Student: This target, a bacterial biotin carboxyl carrier protein of acetyl-CoA carboxylase, has one standout residue: the lysine that carries biotin, set between two methionines.

The target sequence is: MEVKAPIVGTFYRAPSPDAEPFVKEGDTVKKGQVLCIIEAMKLMNEIESEVAGVVRKVLVNNGEPVEYGQVLFIIEPA

The starting binder, a nanobody, is: QVQLQESGGGLVQAGGSLRLSCAASGRTSGIAKYGWFRKAPGKEREFVAAIILVTEDLYYADSVKGRFAFSRDNAKNTVYLQMNSLKPEDTAVYYCVASTSVKLPVSSEEGYDYWGQGTQVTVSS

A model of the two together, with the target as the first chain:
Amino acid sequence: MEVKAPIVGTFYRAPSPDAEPFVKEGDTVKKGQVLCIIEAMKLMNEIESEVAGVVRKVLVNNGEPVEYGQVLFIIEPA
Amino acid sequence: QVQLQESGGGLVQAGGSLRLSCAASGRTSGIAKYGWFRKAPGKEREFVAAIILVTEDLYYADSVKGRFAFSRDNAKNTVYLQMNSLKPEDTAVYYCVASTSVKLPVSSEEGYDYWGQGTQVTVSS
Repeated sequence: MEVKAPIVGTFYRAPSPDAEPFVKEGDTVKKGQVLCIIEAMKLMNEIESEVAGVVRKVLVNNGEPVEYGQVLFIIEPA
Repeated sequence: QVQLQESGGGLVQAGGSLRLSCAASGRTSGIAKYGWFRKAPGKEREFVAAIILVTEDLYYADSVKGRFAFSRDNAKNTVYLQMNSLKPEDTAVYYCVASTSVKLPVSSEEGYDYWGQGTQVTVSS
């Protein structure tokens, strides 16, 4: 299952610069679990998993721009 | 669980300065934003200042812009509010606040899960 960017913005993997990422490859996630933040025009968007499962890939680096519809994560549903 | 402890309040004459500190302890690694609110007698609690940690963006209430400065210690877990050019209208109990979520606006009380006990600031004429 692909998790796609719902807006154009800047991708952040963690709640702060020194914190561990919200998720890493191999992590088990729950439905509703925050995966990343996308920041657009100083508005913060928490991107949540729509399924419980395992994070198979993280496809964007912290601080990089993303486009609408860009795949951010691949999650294997449980 | 996060605990927030404010310090640095006190009595100061109008035009003076104070620096408030807020030390965070407990499970602080997930904190995404810090802020300051204040409660004056006879008034509702109001937003003062905040930081979104991942972007380091700073936000200020219009009433304090140019006079107050929010900062954070590079060693982490401590935030500050430098208050300059203080006015009697700034008299209030000041609360340090924090949250692990950025869903709600920084100016919304409901956006903060953790609240300090407050520190009194009194500005005399």

Tutor: That is the target's Lys42, counting sequentially along each chain rather than by an antibody scheme. Every structure and binding effect here is computed, not measured. Each trial alters the parent, meaning the best binder so far.

Student: In trial 1, binder Ser29 grazes target Pro15 and Ala19, Thr55 packs against target Tyr12, Glu39 and Met44, and Ser101 hydrogen-bonds to target Glu46. Could Ser29→Ile, Thr55→Ala and Ser101→Asp tighten the hold?

Tutor: No, the predicted hold is far looser, and no reliable pose emerges. Alanine probably gives up packing, while aspartate would put negative charge beside Glu46.

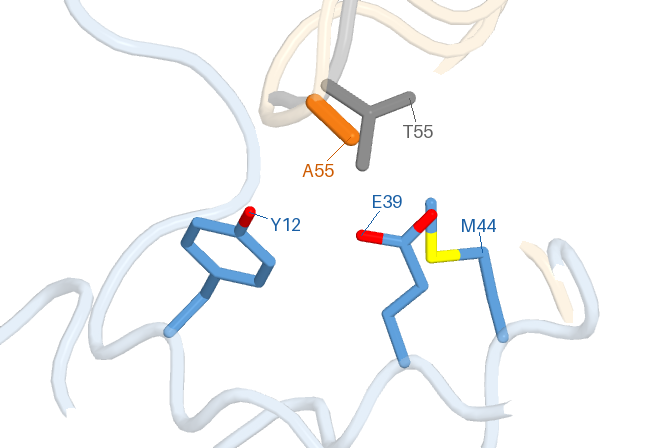
Thr55→Ala near target Tyr12, Glu39 and Met44, with the old side chain gray, the new one orange and target residues blue. Each close-up shows one of several predicted models, with close polar atoms joined by dashes; the text follows the consensus of the predictions, so the two can differ.

Student: Trial 2 combines Ile52→Leu, Thr55→Ala and Ser101→Gln. Ile52, in CDR2, rests on target Met44; the others meet Tyr12, Glu39, Met44 and Glu46 as before. Does this strengthen binding?

Tutor: No, predicted binding gets much weaker, with the pose uncertain. Two contacts with Met44 change together, and glutamine may be too long to reproduce serine's hydrogen bond.

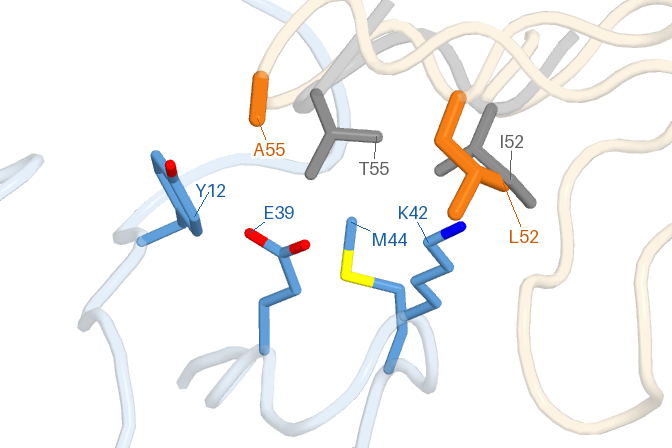
Thr55→Ala and Ile52→Leu near target Tyr12, Glu39, Lys42 and Met44.

Student: Trial 3 has Gly30→Arg, Lys103→Glu and Ser107→Gly. Gly30 brushes target Pro15, Lys103 forms a salt bridge with target Glu48, and Ser107 has no lasting contact. Would skipping it mean missing a better binder?

Tutor: No, it is predicted to bind about the same. Arg30 packs on Pro15 and hydrogen-bonds to the target's Glu20 backbone, and binder Val54 gains Pro15. Glu103 loses the salt bridge and lies against the like-charged target Glu46, though it bonds to that backbone. Gains and losses may cancel.

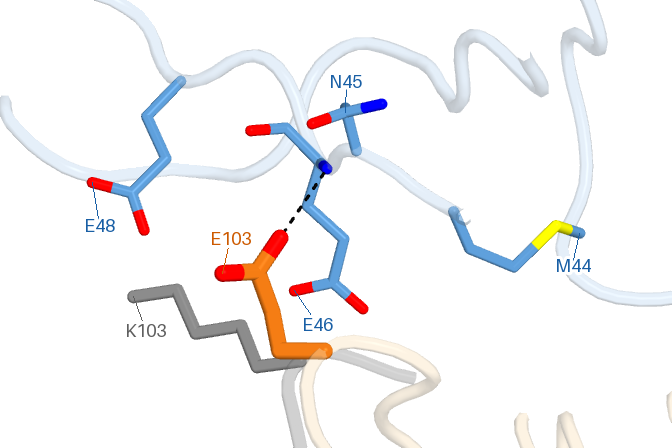
Lys103→Glu near target Glu46 and Glu48.

Student: In trial 4, Ile31 skims target Pro15 and Ser16, Ile52 sits on Met44, and Val54 on Tyr12. True or false: Ile31→Arg, Ile52→Leu and Val54→Ile weaken binding.

Tutor: True, the prediction is much weaker, without a trustworthy pose. Ile52→Leu recurs, so its branching may matter against Met44, but replacing hydrophobic Ile31 with a charge is also suspect.

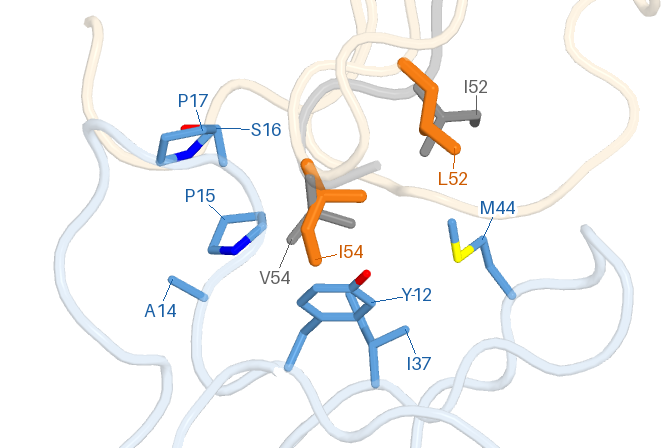
Val54→Ile and Ile52→Leu near target Tyr12, Pro15, Ile37 and Met44.

Student: For trial 5, assume Asp57→Ala and Ser101→Thr. Asp57 lies against target Lys42, close to the like-charged Glu39, and Ser101 bonds to Glu46. Is binding predicted to drop?

Tutor: Yes, it is predicted to drop, and the pose is unresolved. Threonine keeps a hydroxyl, but its methyl may crowd the site. Shortening the side chain beside Lys42 could also contribute.

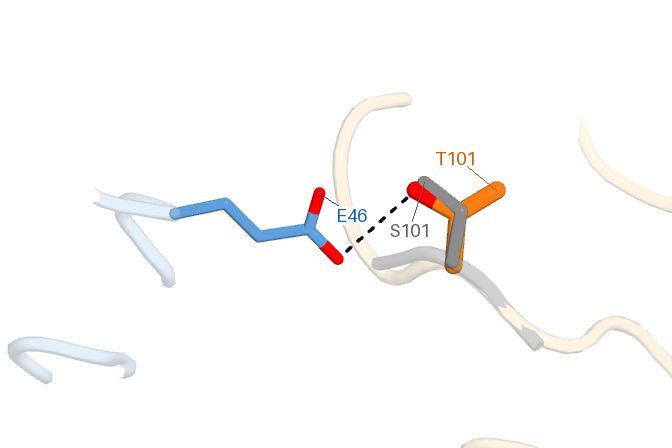
Ser101→Thr beside target Glu46.

Student: Trial 6 makes Ser29→Met and Gly30→Trp in CDR1, where both lightly touch target Pro15 and Ser29 also reaches Ala19. Is affinity likely to be gained or lost?

Tutor: Lost, by prediction. Both larger side chains still only graze the target's loop, although binder Val54 picks up Pro15. Their hydrophobic bulk apparently finds nowhere to bury itself.

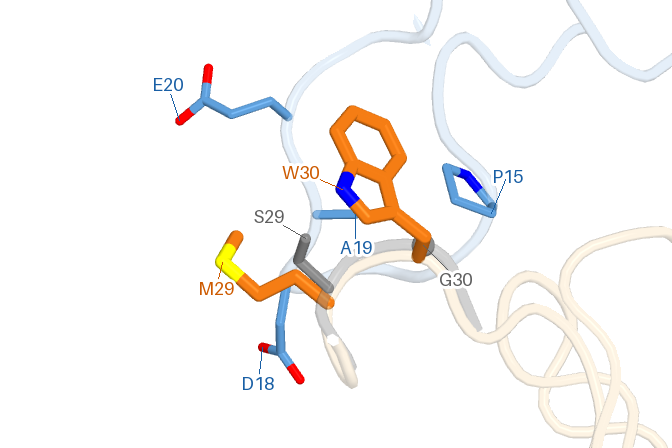
Ser29→Met and Gly30→Trp near target Pro15, Asp18, Ala19 and Glu20.

Student: Trial 7 brings Ile31→Phe, Ala32→Phe and Tyr59→Glu. The first two just reach target Pro15, Ile31 also Ser16, and Tyr59 brushes Lys42. Could these tighten the hold?

Tutor: No, the modelled hold is far looser, with no dependable pose. Two neighboring aromatic rings may overfill the space by Pro15, though the glutamate cannot be excluded.

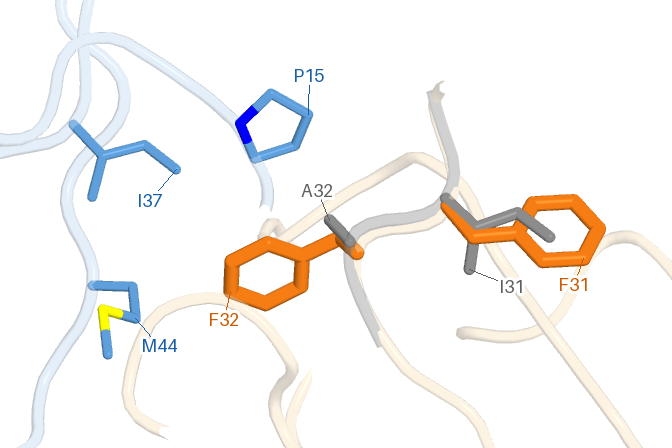
Ala32→Phe and Ile31→Phe near target Pro15, Ile37 and Met44.

Student: In trial 8, Ser29 grazes target Pro15 and Ala19, Leu53 packs against Ser16, and Asp57 against Lys42. Do Ser29→Val, Leu53→Gln and Asp57→Trp strengthen binding?

Tutor: No, computed binding weakens greatly, and the placement is uncertain. Glutamine might spoil leucine's fit, or tryptophan might crowd Lys42.

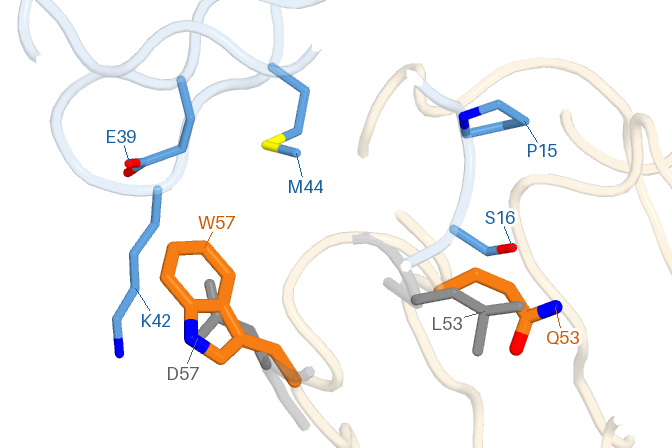
Asp57→Trp and Leu53→Gln near target Ser16, Glu39, Lys42 and Met44.

Student: Trial 9 is Gly30→Leu, Leu53→Val and Thr55→Ala, at positions facing target Pro15, Ser16 and the Tyr12, Glu39 and Met44 patch, respectively. Would dropping it cost me a better binder?

Tutor: No, predicted binding declines steeply, with no credible pose. Two packing side chains shrink at once. Thr55→Ala has accompanied a large loss each time, though never alone.

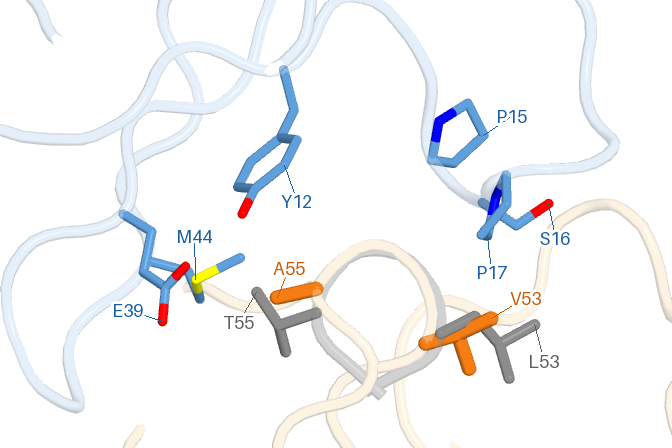
Thr55→Ala and Leu53→Val near target Tyr12, Ser16, Glu39 and Met44.

Student: Trial 10 pairs Gly30→Arg, at the light contact with target Pro15, and Thr55→Ile, against Tyr12, Glu39 and Met44. True or false: this makes a weaker binder.

Tutor: False, it is predicted to be stronger and becomes the parent. Arg30 again packs on Pro15 and bonds to the Glu20 backbone. Ile55 keeps threonine's partners and branching, and its extra nonpolar surface plausibly suits Tyr12 and Met44. Binder Val54 gains packing and a backbone hydrogen bond with Pro15, and binder Glu56 meets target Pro17. The substitutions' separate shares are unknown.

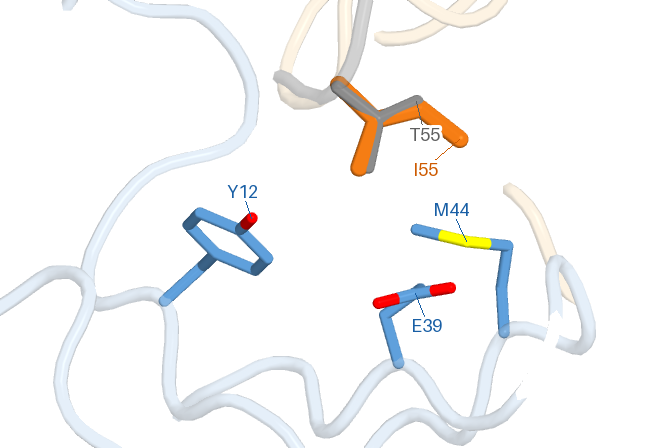
Thr55→Ile near target Tyr12, Glu39 and Met44.

Student: For trial 11, assume Ser29→Asp, Val106→Pro and Asp113→Ser. Ser29 skims target Pro15 and Ala19; the two CDR3 residues have no persistent contact. Is binding predicted to drop?

Tutor: No, it is predicted to rise, and all three carry forward. The contacts stay the same and don't explain why. Proline might stiffen CDR3, but that is conjecture.

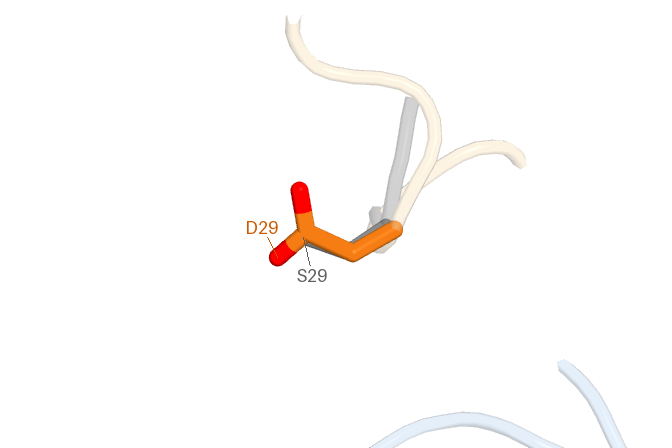
Ser29→Asp, with no target residue close enough to draw.

Student: Trial 12 has Asp29→Val, Arg30→Lys and Ser101→Ile. Asp29 grazes target Pro15 and Ala19, Arg30 holds Pro15 and the Glu20 backbone, and Ser101 bonds to Glu46. Should affinity go up or down?

Tutor: Sharply down in the prediction, with no convincing pose. Isoleucine's side chain cannot hydrogen-bond to Glu46, and lysine keeps arginine's charge but may miss its backbone bond.

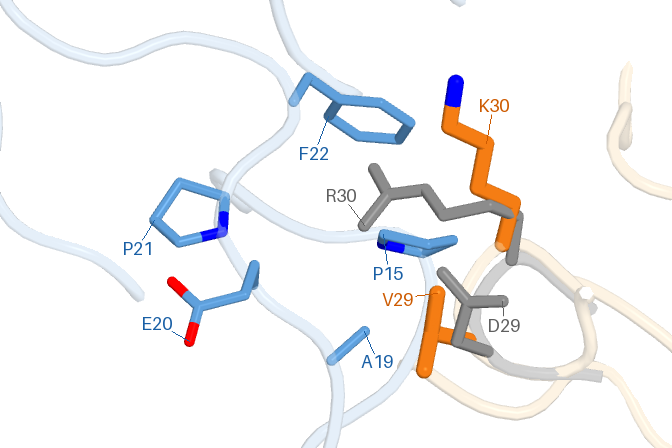
Arg30→Lys and Asp29→Val near target Pro15, Ala19, Glu20 and Phe22.

Student: In trial 13, Ile31 brushes target Pro15 and Ser16, Tyr59 brushes Lys42, and Ser108 has no stable partner. Could Ile31→Leu, Tyr59→Asn and Ser108→Val tighten the hold?

Tutor: Yes, the predicted hold is tighter, making this the parent. Leu31 keeps the same light contacts, while Asn59 and Val108 make no steady ones. Binder Glu56 and Lys103 even lose packing against target Pro17 and Glu46, respectively, so contacts don't account for the gain.

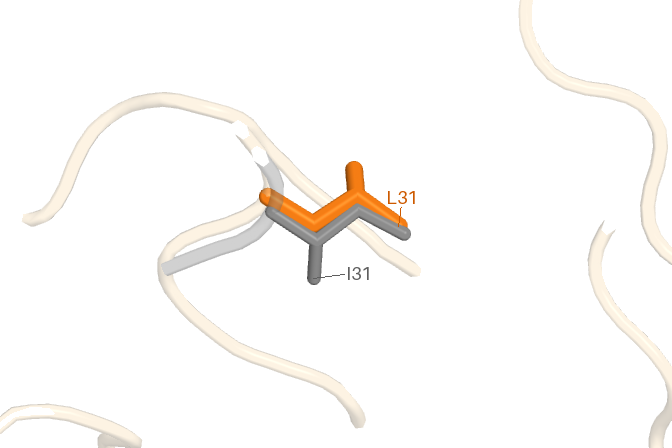
Ile31→Leu, with no target residue near enough to show.

Student: Trial 14 makes Arg30→Val, Leu53→His and Val54→Pro. Arg30 engages target Pro15 and Glu20, Leu53 meets Ser16, and Val54 now covers Tyr12, Pro15 and Ser16. Does binding strengthen?

Tutor: No, it is predicted to be far weaker, and the pose is doubtful. Valine cannot make arginine's hydrogen bond, and proline removes a backbone NH and may distort CDR2.

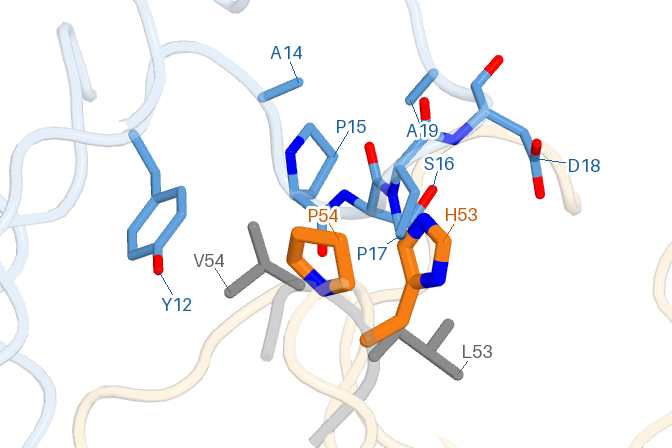
Val54→Pro and Leu53→His laid onto the parent's pose, near target Tyr12, Pro15 and Ser16.

Student: Trial 15 combines Glu56→Trp, at a faint contact with target Pro17, and Ser101→Val, at the hydrogen bond to Glu46. If I leave it out, do I miss a better binder?

Tutor: No, modelled binding falls heavily. Trp56 finds no steady partner, Val101 merely grazes Glu46, and binder Val54 loses Ser16. The missing hydroxyl is a likely cause, though threonine's earlier result hints that size matters too.

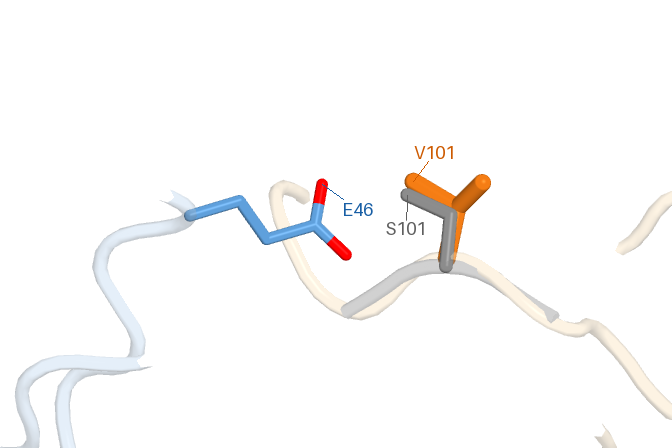
Ser101→Val beside target Glu46.

Student: In trial 16, Leu53 rests on target Ser16, Ile55 on Tyr12, Glu39 and Met44, and Asp57 now forms a salt bridge with Lys42. True or false: Leu53→Phe, Ile55→Leu and Asp57→Leu weaken binding.

Tutor: True, by a wide predicted margin. All three keep their packing partners, but the salt bridge goes. Binder Ala32 loses target Pro15, and Val54 trades Ser16 for Met44, suggesting a shift away from the target's loop.

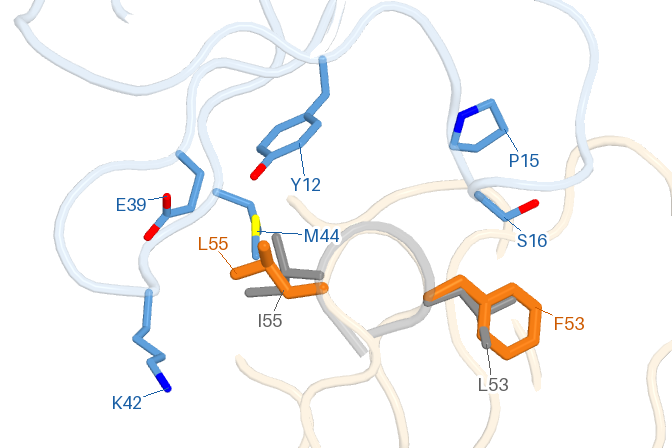
Ile55→Leu and Leu53→Phe near target Tyr12, Ser16, Glu39 and Met44.

Student: For trial 17, assume Val54→Ile, Glu56→Gln and Asp57→Gly. Val54 covers target Tyr12, Pro15 and Ser16, Glu56 skims Pro17, and Asp57 pairs with Lys42. Is binding predicted to drop?

Tutor: No, it is predicted to stay level, so the parent stands. Ile54 adds target Ala14 and Pro17 and has a backbone hydrogen bond with Pro15. Gln56 still skims Pro17, and Gly57 loses Lys42. Either the broader packing compensates or that salt bridge matters little.

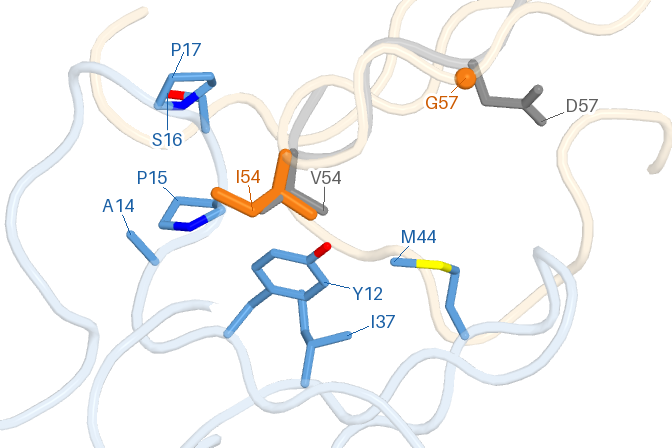
Val54→Ile and Asp57→Gly, with target Tyr12, Ala14, Pro15, Ser16 and Pro17.

Student: Trial 18 has Leu31→Thr, Leu53→Phe and Glu56→Val. Leu31 grazes target Pro15 and Ser16, Leu53 packs on Ser16, and Glu56 grazes Pro17. Is a gain or loss of affinity likelier?

Tutor: A large loss is predicted. Thr31 and Phe53 keep their partners, but Val56 loses Pro17. Binder Ala32 and Val54 both leave Pro15, and Val54 again trades Ser16 for Met44. Since trial 16 shares Phe53 and a similar shift, the ring may be wedging the target's loop away.

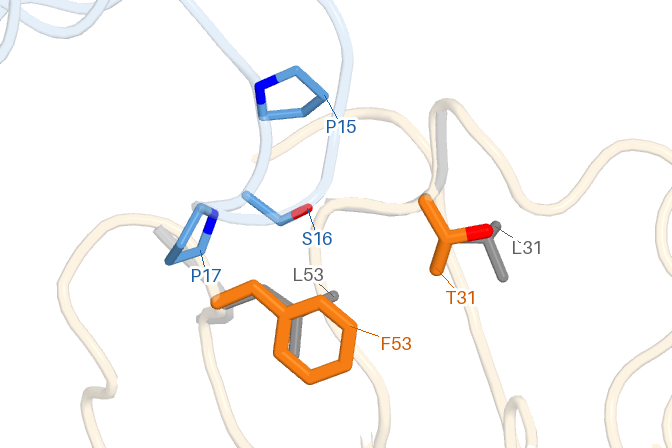
Leu53→Phe and Leu31→Thr near target Pro15, Ser16 and Pro17.

Student: In trial 19, Leu53 meets target Ser16, Glu56 brushes Pro17, and Lys103 bridges to Glu48. Could Leu53→Asp, Glu56→Met and Lys103→Glu tighten the hold?

Tutor: No, the computed hold is much looser, with no reliable pose. Both new acids approach an already acidic surface. Glu103 appeared in a neutral trial earlier, which casts more suspicion on losing Leu53.

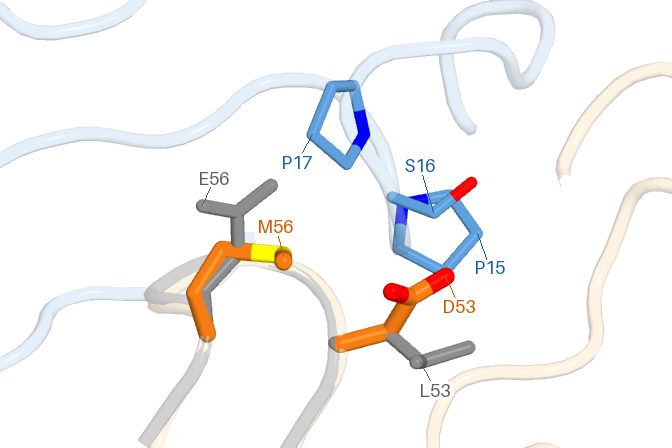
Leu53→Asp and Glu56→Met near target Pro15, Ser16 and Pro17.

Student: Which design is best overall?

Tutor: The parent from trial 13, carrying Ser29→Asp, Gly30→Arg, Ile31→Leu, Thr55→Ile, Tyr59→Asn, Val106→Pro, Ser108→Val and Asp113→Ser. It is predicted to bind far better than the start, with a confidently modelled interface.

Its sequence is: QVQLQESGGGLVQAGGSLRLSCAASGRTDRLAKYGWFRKAPGKEREFVAAIILVIEDLNYADSVKGRFAFSRDNAKNTVYLQMNSLKPEDTAVYYCVASTSVKLPPSVEEGYSYWGQGTQVTVSS

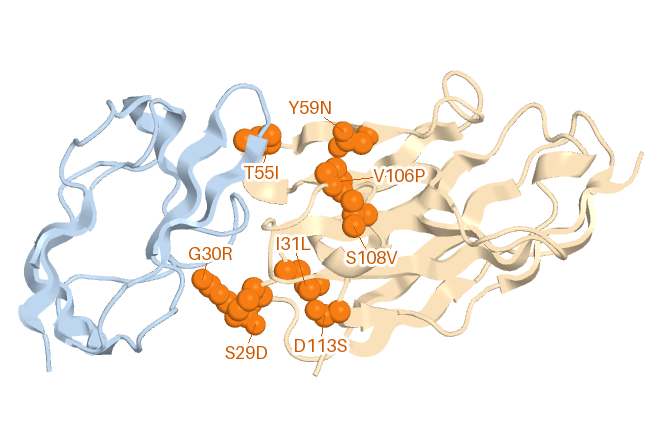
The whole final complex, with the target pale blue, the binder pale orange and side chains that differ from the start as orange spheres.

Student: So what does this target want from a binder?

Tutor: The predictions favor closely fitted aliphatic side chains on the target's strands: binder Ile52 on Met44, Ile55 on Tyr12, Glu39 and Met44, and the unvaried Val102 on Ile37, Met44 and Glu46. Against the target's proline-rich loop, they favor Leu53 on Ser16, valine or perhaps isoleucine at binder position 54, a small Ala32 on Pro15, and Arg30 reaching the Glu20 backbone.

Among polar contacts, they favor a small hydroxyl, binder Ser101, for target Glu46. Framework Asn74 also bonds to target Asp18, though it is untested. The salt bridges from binder Asp57 to Lys42 and Lys103 to Glu48 look more negotiable, since each disappears in a neutral trial.

The predictions argue against replacing binder Leu53 or Ser101, shrinking position 55 to alanine, putting leucine at 52, or loading CDR1 with aromatic rings. Every trial changes several residues, so these preferences are inferred from patterns across combinations.